Researcher: The target is a DnaK suppressor-like protein from Desulfuromonas, of partial length.

Target sequence: MNKSQRQRIKRRIEAQLTCFERQARQGQLSRGDLLRSFRLRSALARVDSESFGRCLRCEQPLNFDLLQNHPERMICGECLNRS

Starting nanobody, numbered sequentially: QVQLQESGGGLVQAGGSLRLSCAASGSIFRISVMGWYRQAPGKQRELLASIGTAGDTLYADSVKDRFTISRDNAKNTVYLQINSLKPEDTAVYYCNSLYEDPRGTIYDYWGQGTQVTVSS

Co-folded model of the target and the binder:
């Protein structure tokens, strides 16, 4: 994953978190969005690391299109199905 | 099954403090997002604070700087320290536990609540 791709993913995470944090400050964040906000914070903390975008189980690269829509994903579909 | 039991509520004078506790049963506490909510008579339940599995927190503006959420994974307990209490803080305070499993199923558990009453 190149630097431009990482920055696009990073900007998408930051935008979503800004929205969720505003709702949380107003006391109105849904419980589903609350869960997602914590997962996105974890993804943001990892986005600049060398390990970002790799499956935690098999270390194979995750698909970039998947990461654009689901940057919190840490396990590939194959490893998830084996669970 | 998860059961949540709040404690530490009561009657307190304005300006006072209380420490609310929420003891969780079951094995999923350490992987759950924990939260505190309150509901005053005639009002909707509102989020006050939430704490993630890594210890990161979120607060509503209405309580920021007066309330502090924390968790003790060894005791399966989440706390809410509530300081500088005002009569407007009078409500039932509820503990919430959220967990999403690997298949995407969300487990959303609530305690029965603890009454906090702040007198002027």
């Amino acid at each position: 994953m190149n630097k431009s791709q990482r920055q696009r993913i990073k900007r998408r995470i930051e935008a979503q978190l800004t929205c969720f944090e505003r709702q949380a400050r107003q006391g109105q964040l849904s419980r589903g969005d609350l869960l997602r906000s914590f997962r996105l914070r974890s993804a943001l903390a990892r986005v600049d690391s060398e390990s970002f975008g790799r499956c935690l189980r098999c270390e194979q690269p995750l698909n970039f299109d998947l990461l654009q829509n689901h940057p919190e994903r840490m396990i590939c579909g194959e490893c998830l199905n084996r669970s | 099954q998860v059961q949540l039991q709040e404690s530490g509520g009561g009657l307190v004078q304005a300006g006072g403090s209380l420490r609310l506790s929420c003891a969780a049963s079951g094995s999923i506490f350490r992987i759950s997002v924990m939260g505190w909510y309150r509901q005053a008579p005639g009002k909707q339940r509102e989020l006050l604070a939430s704490i993630g599995t890594a210890g990161d927190t979120l607060y509503a503006d209405s309580v920021k700087d007066r309330f502090t959420i924390s968790r003790d994974n060894a005791k399966n307990t989440v706390y809410l320290q509530i300081n500088s209490l005002k009569p407007e803080d009078t409500a039932v305070y509820y503990c919430n536990s959220l967990y999403e499993d690997p298949r995407g199923t969300i487990y959303d558990y609530w305690g029965q609540g603890t009454q906090v009453t702040v007198s002027s």

Modeller: All structures and binding outcomes here are predicted rather than measured.

Researcher: The first step pairs S50G with L58I in the binder's CDR2. What happens?

Modeller: The pair is predicted to stabilize the complex and becomes the reference. S50 lay against target L34 and F38, whereas glycine only grazes F38. I58 keeps leucine's contact with F38 and trades target R41 for E21 and A24. Binder Y37 also reaches target R31, and binder L47 reaches L34. Trimming position 50 may let the surfaces settle closer, but this step cannot separate the replacements.

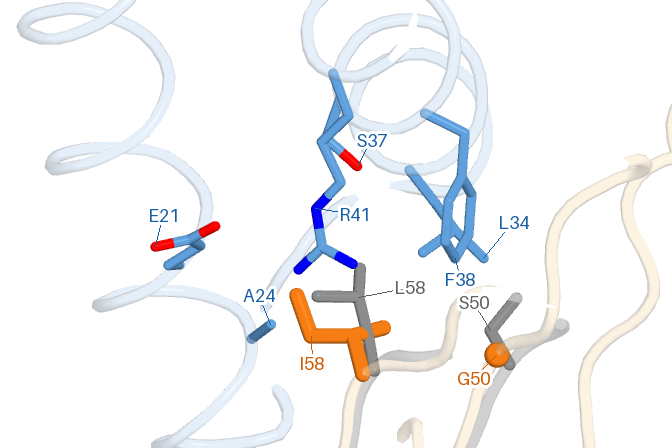
S50G and L58I near target E21, A24, L34, F38 and R41, with old side chains gray, new ones orange and target residues blue. Dashes in these pictures mark polar contacts in a single prediction; some don't hold up in repeat predictions, and the text doesn't count them.

Researcher: What about D56F, in the same loop?

Modeller: The modelled interaction gets weaker, so D56 stays. Aspartate touched target F38 and formed a salt bridge with R41. Phenylalanine touches both but cannot pair charges. Binder T57 also loses its backbone hydrogen bond to R41, and L47 leaves target L34. Polar pairing appears to suit R41 better than a greasy ring.

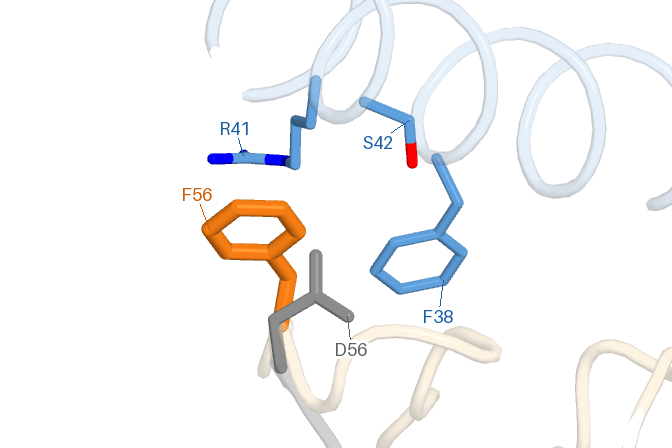
D56F beside target F38, R41 and S42.

Researcher: And L98I, in CDR3?

Modeller: It is predicted to stabilize the complex and is carried forward. Both side chains rest against target R31 and L35, so the contacts don't explain the gain. Isoleucine branches nearer the backbone, which might improve the fit.

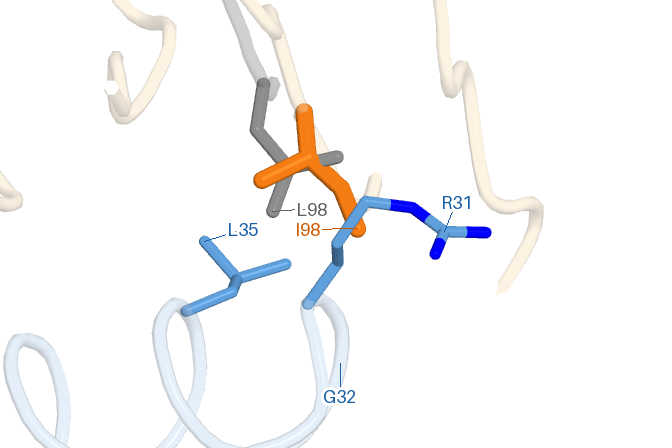
L98I with target R31, G32 and L35.

Researcher: How do G50V and G52L fare together in CDR2?

Modeller: The modelled interaction gets much weaker, and both are dropped. G50 skimmed target L34 and F38, and G52 skimmed F38. With the larger side chains, the binder has no reliable placement, so new contacts can't be read. Crowding is plausible, but neither replacement can be blamed individually.

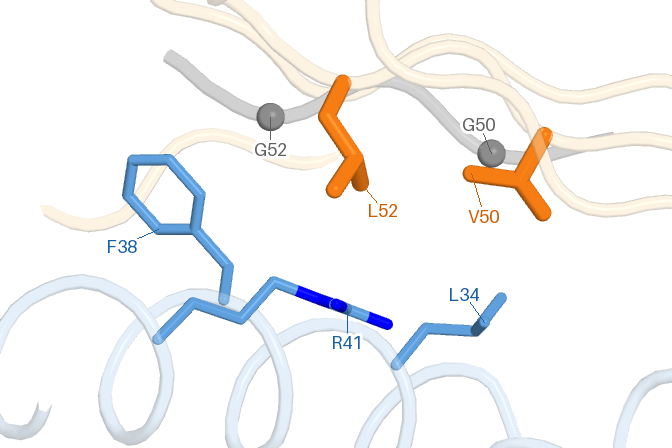
G50V and G52L near target L34, F38 and R41.

Researcher: What does T105R do in CDR3?

Modeller: Predicted stability is about the same, and the reference stands. Neither threonine nor arginine makes a lasting contact with the target, so the added charge seems to have no partner.

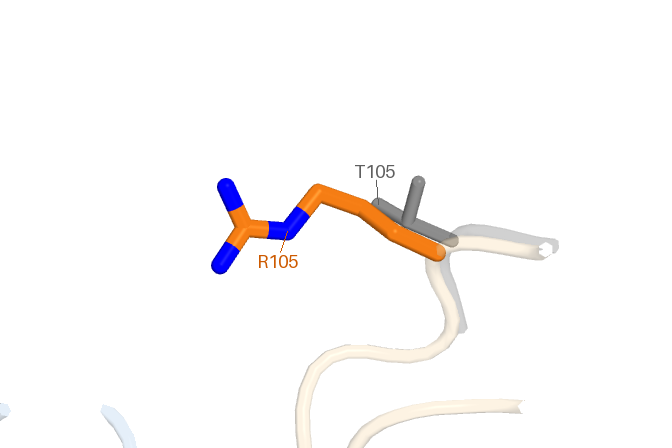
T105R, with no target residue close enough to be drawn.

Researcher: Back in CDR2, what about G52W?

Modeller: The modelled interaction is essentially unchanged, so glycine stays. Tryptophan lies against target F38, R39 and S42, where glycine only brushed F38, yet the extra contact brings no gain. Since this position accepts bulk, G50V becomes the likelier culprit in the earlier pair, though leucine could behave differently from tryptophan.

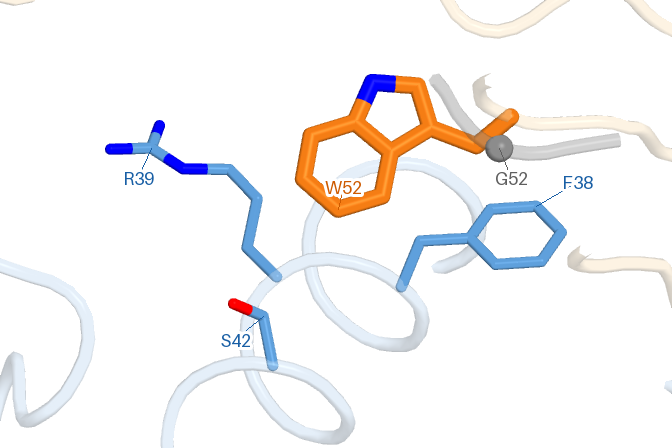
G52W beside target F38, R39 and S42.

Researcher: Now M34F in CDR1, with I106R in CDR3?

Modeller: Together they are predicted to stabilize the complex, and both join the reference. Binder M34 had no consistent target contact, while its replacement lightly touches target L34. Position 106 shifts from brushing target L35 to brushing G32, and binder Y37 loses R31. Such faint contacts explain little, and the credit can't be divided.

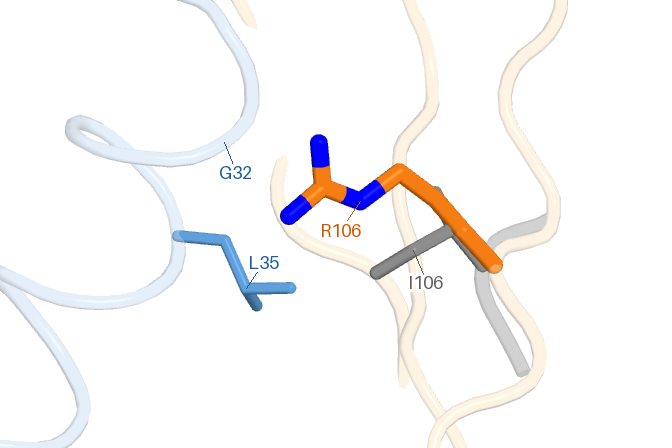
I106R near target G32 and L35.

Researcher: What if I58L restores the original leucine?

Modeller: Predicted stability holds about level, and I58 is retained. Leucine keeps target A24 and F38 while exchanging E21 for L34. Either hydrophobic shape seems to serve, which suggests that S50G supplied the first step's gain.

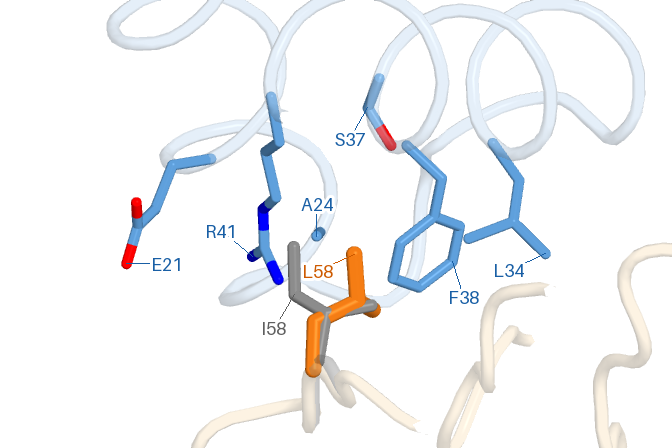
I58L among target E21, A24, L34 and F38.

Researcher: How does E100W fare in CDR3?

Modeller: It is predicted to destabilize the complex greatly, so glutamate remains. E100 made a backbone hydrogen bond to target R39. Tryptophan instead lies against L35, R36 and R39, and that bond disappears. Binder Y37 regains R31, but P102 leaves target L80. The large ring may push the loop out of position.

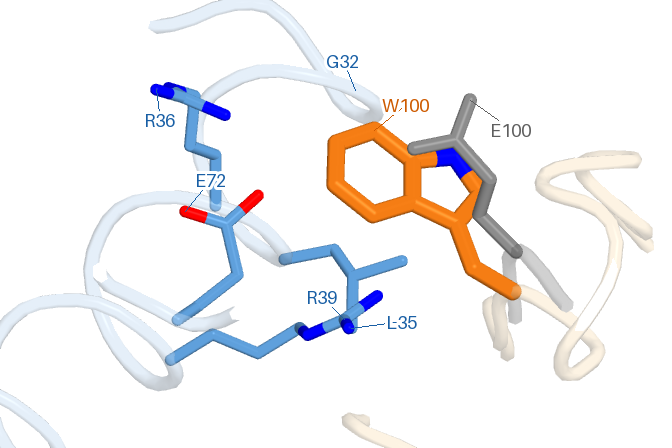
E100W near target L35, R36 and R39.

Researcher: And I58L combined with I98D?

Modeller: The modelled interaction gets far weaker, and neither is kept. L58 touches target L34, F38 and R41, giving up E21 and A24. D98 keeps L35 but loses R31, while binder R106 comes close to that like-charged arginine. Because I58L alone was neutral, I98D is the probable cause. Placing a charge against hydrophobic L35 is likely costly, even with an arginine nearby.

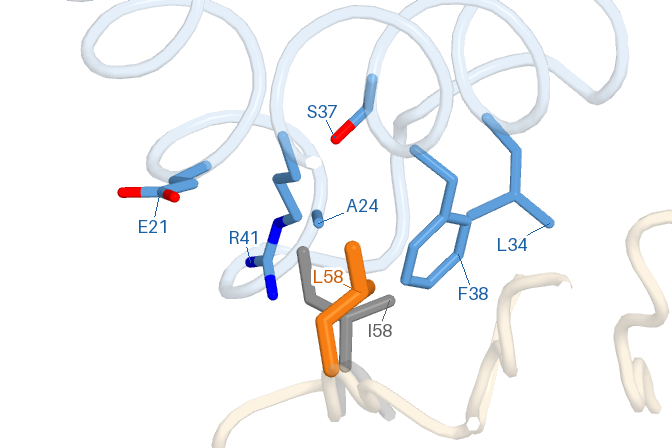
I58L near target L34, F38 and R41.

Researcher: What comes of N96W, at the base of CDR3?

Modeller: This replacement is predicted to destabilize the complex, so N96 stays. Asparagine rested against target R31, and tryptophan adds L34. Binder Y37 gains R31 and R106 gains L35, but V33 loses L34, I98 loses R31, and E100 loses its backbone bond to R39. The ring seems to make room at its neighbours' expense.

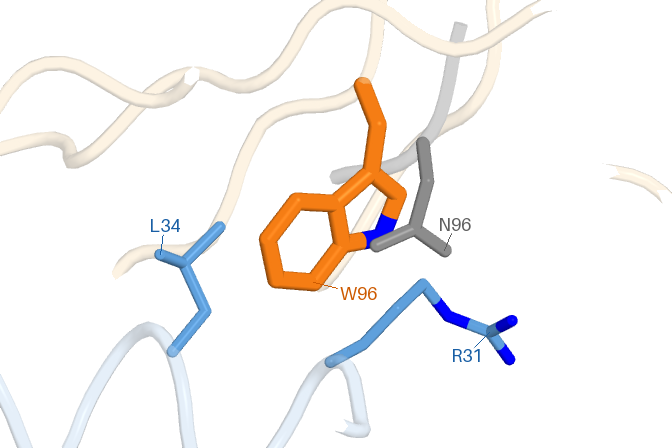
N96W beside target R31 and L34.

Researcher: How about I58V with R106K?

Modeller: The modelled interaction hardly changes, leaving the reference as it is. The shorter valine keeps target F38 but loses E21 and A24. Lysine lacks arginine's faint touch on G32, and binder R103 loses its hydrogen bond to the target L80 backbone. These contacts look dispensable, unless the replacements offset each other.

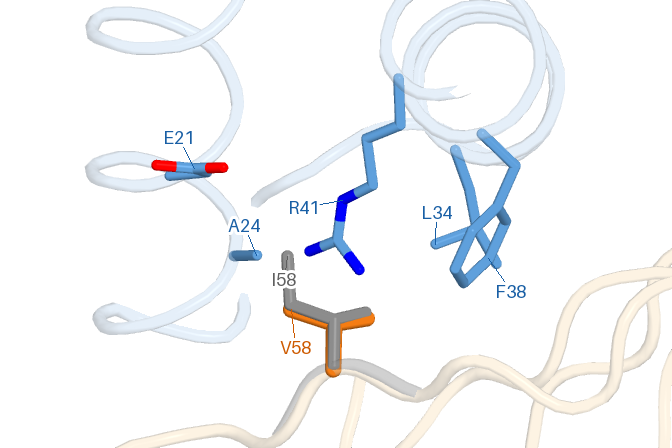
I58V near target E21, A24 and F38.

Researcher: What about N96I and R103T, both in CDR3?

Modeller: The predicted complex is destabilized, and both are discarded. Isoleucine still meets target R31, but T103 only grazes L80, without arginine's hydrogen bond. Binder Y37 gains hydrogen bonds to the target backbone at L29 and R31, while L47 loses L34, P102 loses L80 and D108 loses its close fit against R31. The R103 bond vanished harmlessly in the previous step, so the wider rearrangement may matter more. Which replacement drives it is unclear.

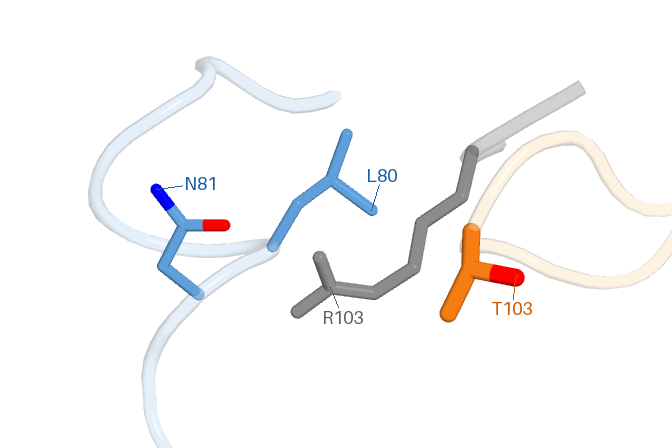
R103T beside target L80 and N81.

Researcher: And P102E, in that same loop?

Modeller: It leaves predicted stability much as it was, and proline is retained. Proline sat against target L80, whereas glutamate reaches I75. This part of the loop appears able to change partners at little cost.

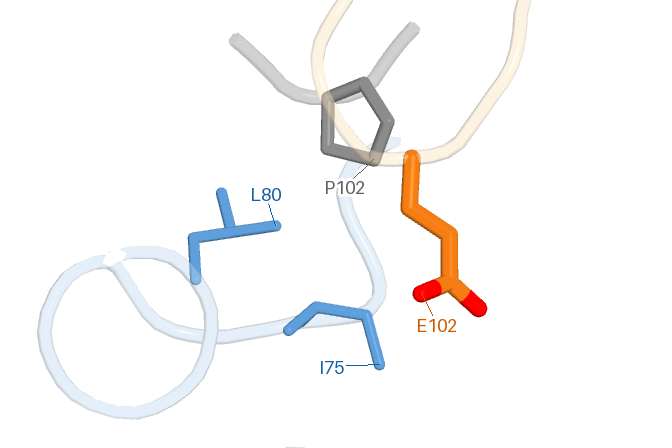
P102E with target I75 and L80.

Researcher: What does E100Q do?

Modeller: The modelled interaction stays about as strong, so E100 remains. Glutamine preserves the backbone hydrogen bond to target R39, although binder R106 moves near positively charged R31. Set beside tryptophan, this suggests that size and backbone placement matter more here than negative charge.

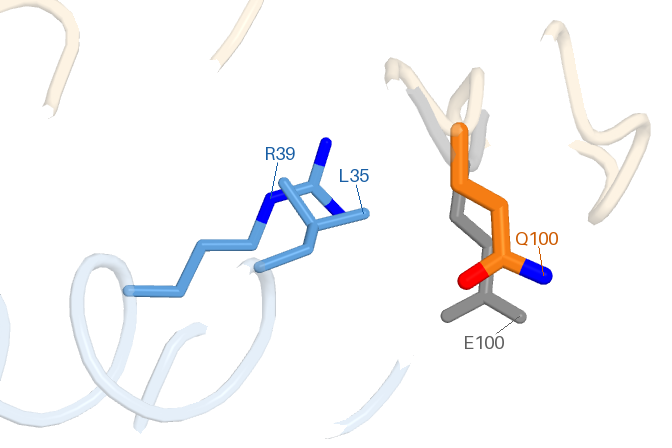
E100Q near target L35 and R39.

Researcher: And I98T?

Modeller: The modelled interaction gets weaker, so isoleucine stays. Threonine keeps target L35 but loses R31. Binder Y37 gains R31 and R106 settles against G32, while P102 leaves L80. Threonine branches like isoleucine but is smaller and polar. As with aspartate, the result points to a need for hydrophobic bulk spanning L35 and the arginine's carbon chain.

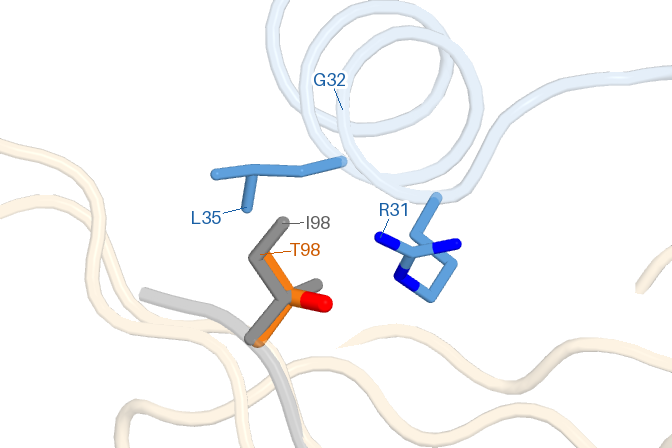
I98T with target R31, G32 and L35.

Researcher: Which design is best overall?

Modeller: The one carrying M34F, S50G, L58I, L98I and I106R. Its interface is confidently modelled, and its predicted interaction is much stronger than the starting design's.

Final sequence: QVQLQESGGGLVQAGGSLRLSCAASGSIFRISVFGWYRQAPGKQRELLAGIGTAGDTIYADSVKDRFTISRDNAKNTVYLQINSLKPEDTAVYYCNSIYEDPRGTRYDYWGQGTQVTVSS

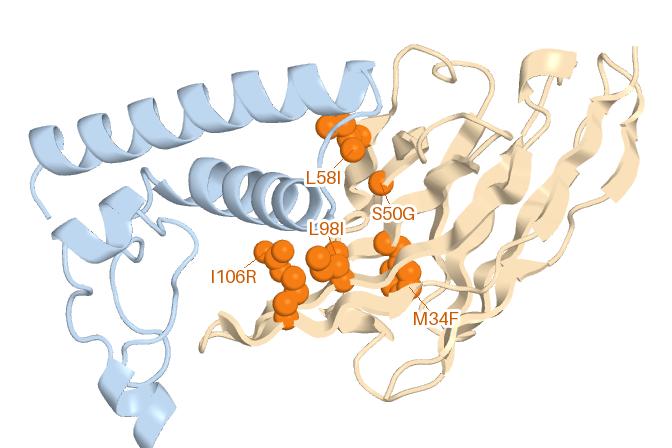
The final complex, with the target pale blue, the binder pale orange and side chains that differ from the start as orange spheres.

Researcher: What does this target want from a binder?

Modeller: The predictions favor hydrophobic cover for the helical face bearing target L34, L35 and F38, supplied by binder V33, L47, I58 and I98. Position 98 does best with isoleucine among the residues tried, position 58 also accepts leucine, and position 50 seems to prefer glycine. F34 and R106 are favored as a pair, for unclear reasons.

Around that patch, the models pair target arginines with acids: binder D56 with R41, and D108 with R31, which N96, I98 and W110 also touch. Backbone hydrogen bonds link binder L47 to target G27, D61 to R25, T57 to R41 and E100 to R39, with glutamine serving equally at 100. Positions 52, 102 and 105 tolerate the single replacements tried.

The predictions argue against polar residues at 98, tryptophan at 96 or 100, phenylalanine in place of D56, and enlarging 50 and 52 together. Added contact does not make up for disturbing the existing fit.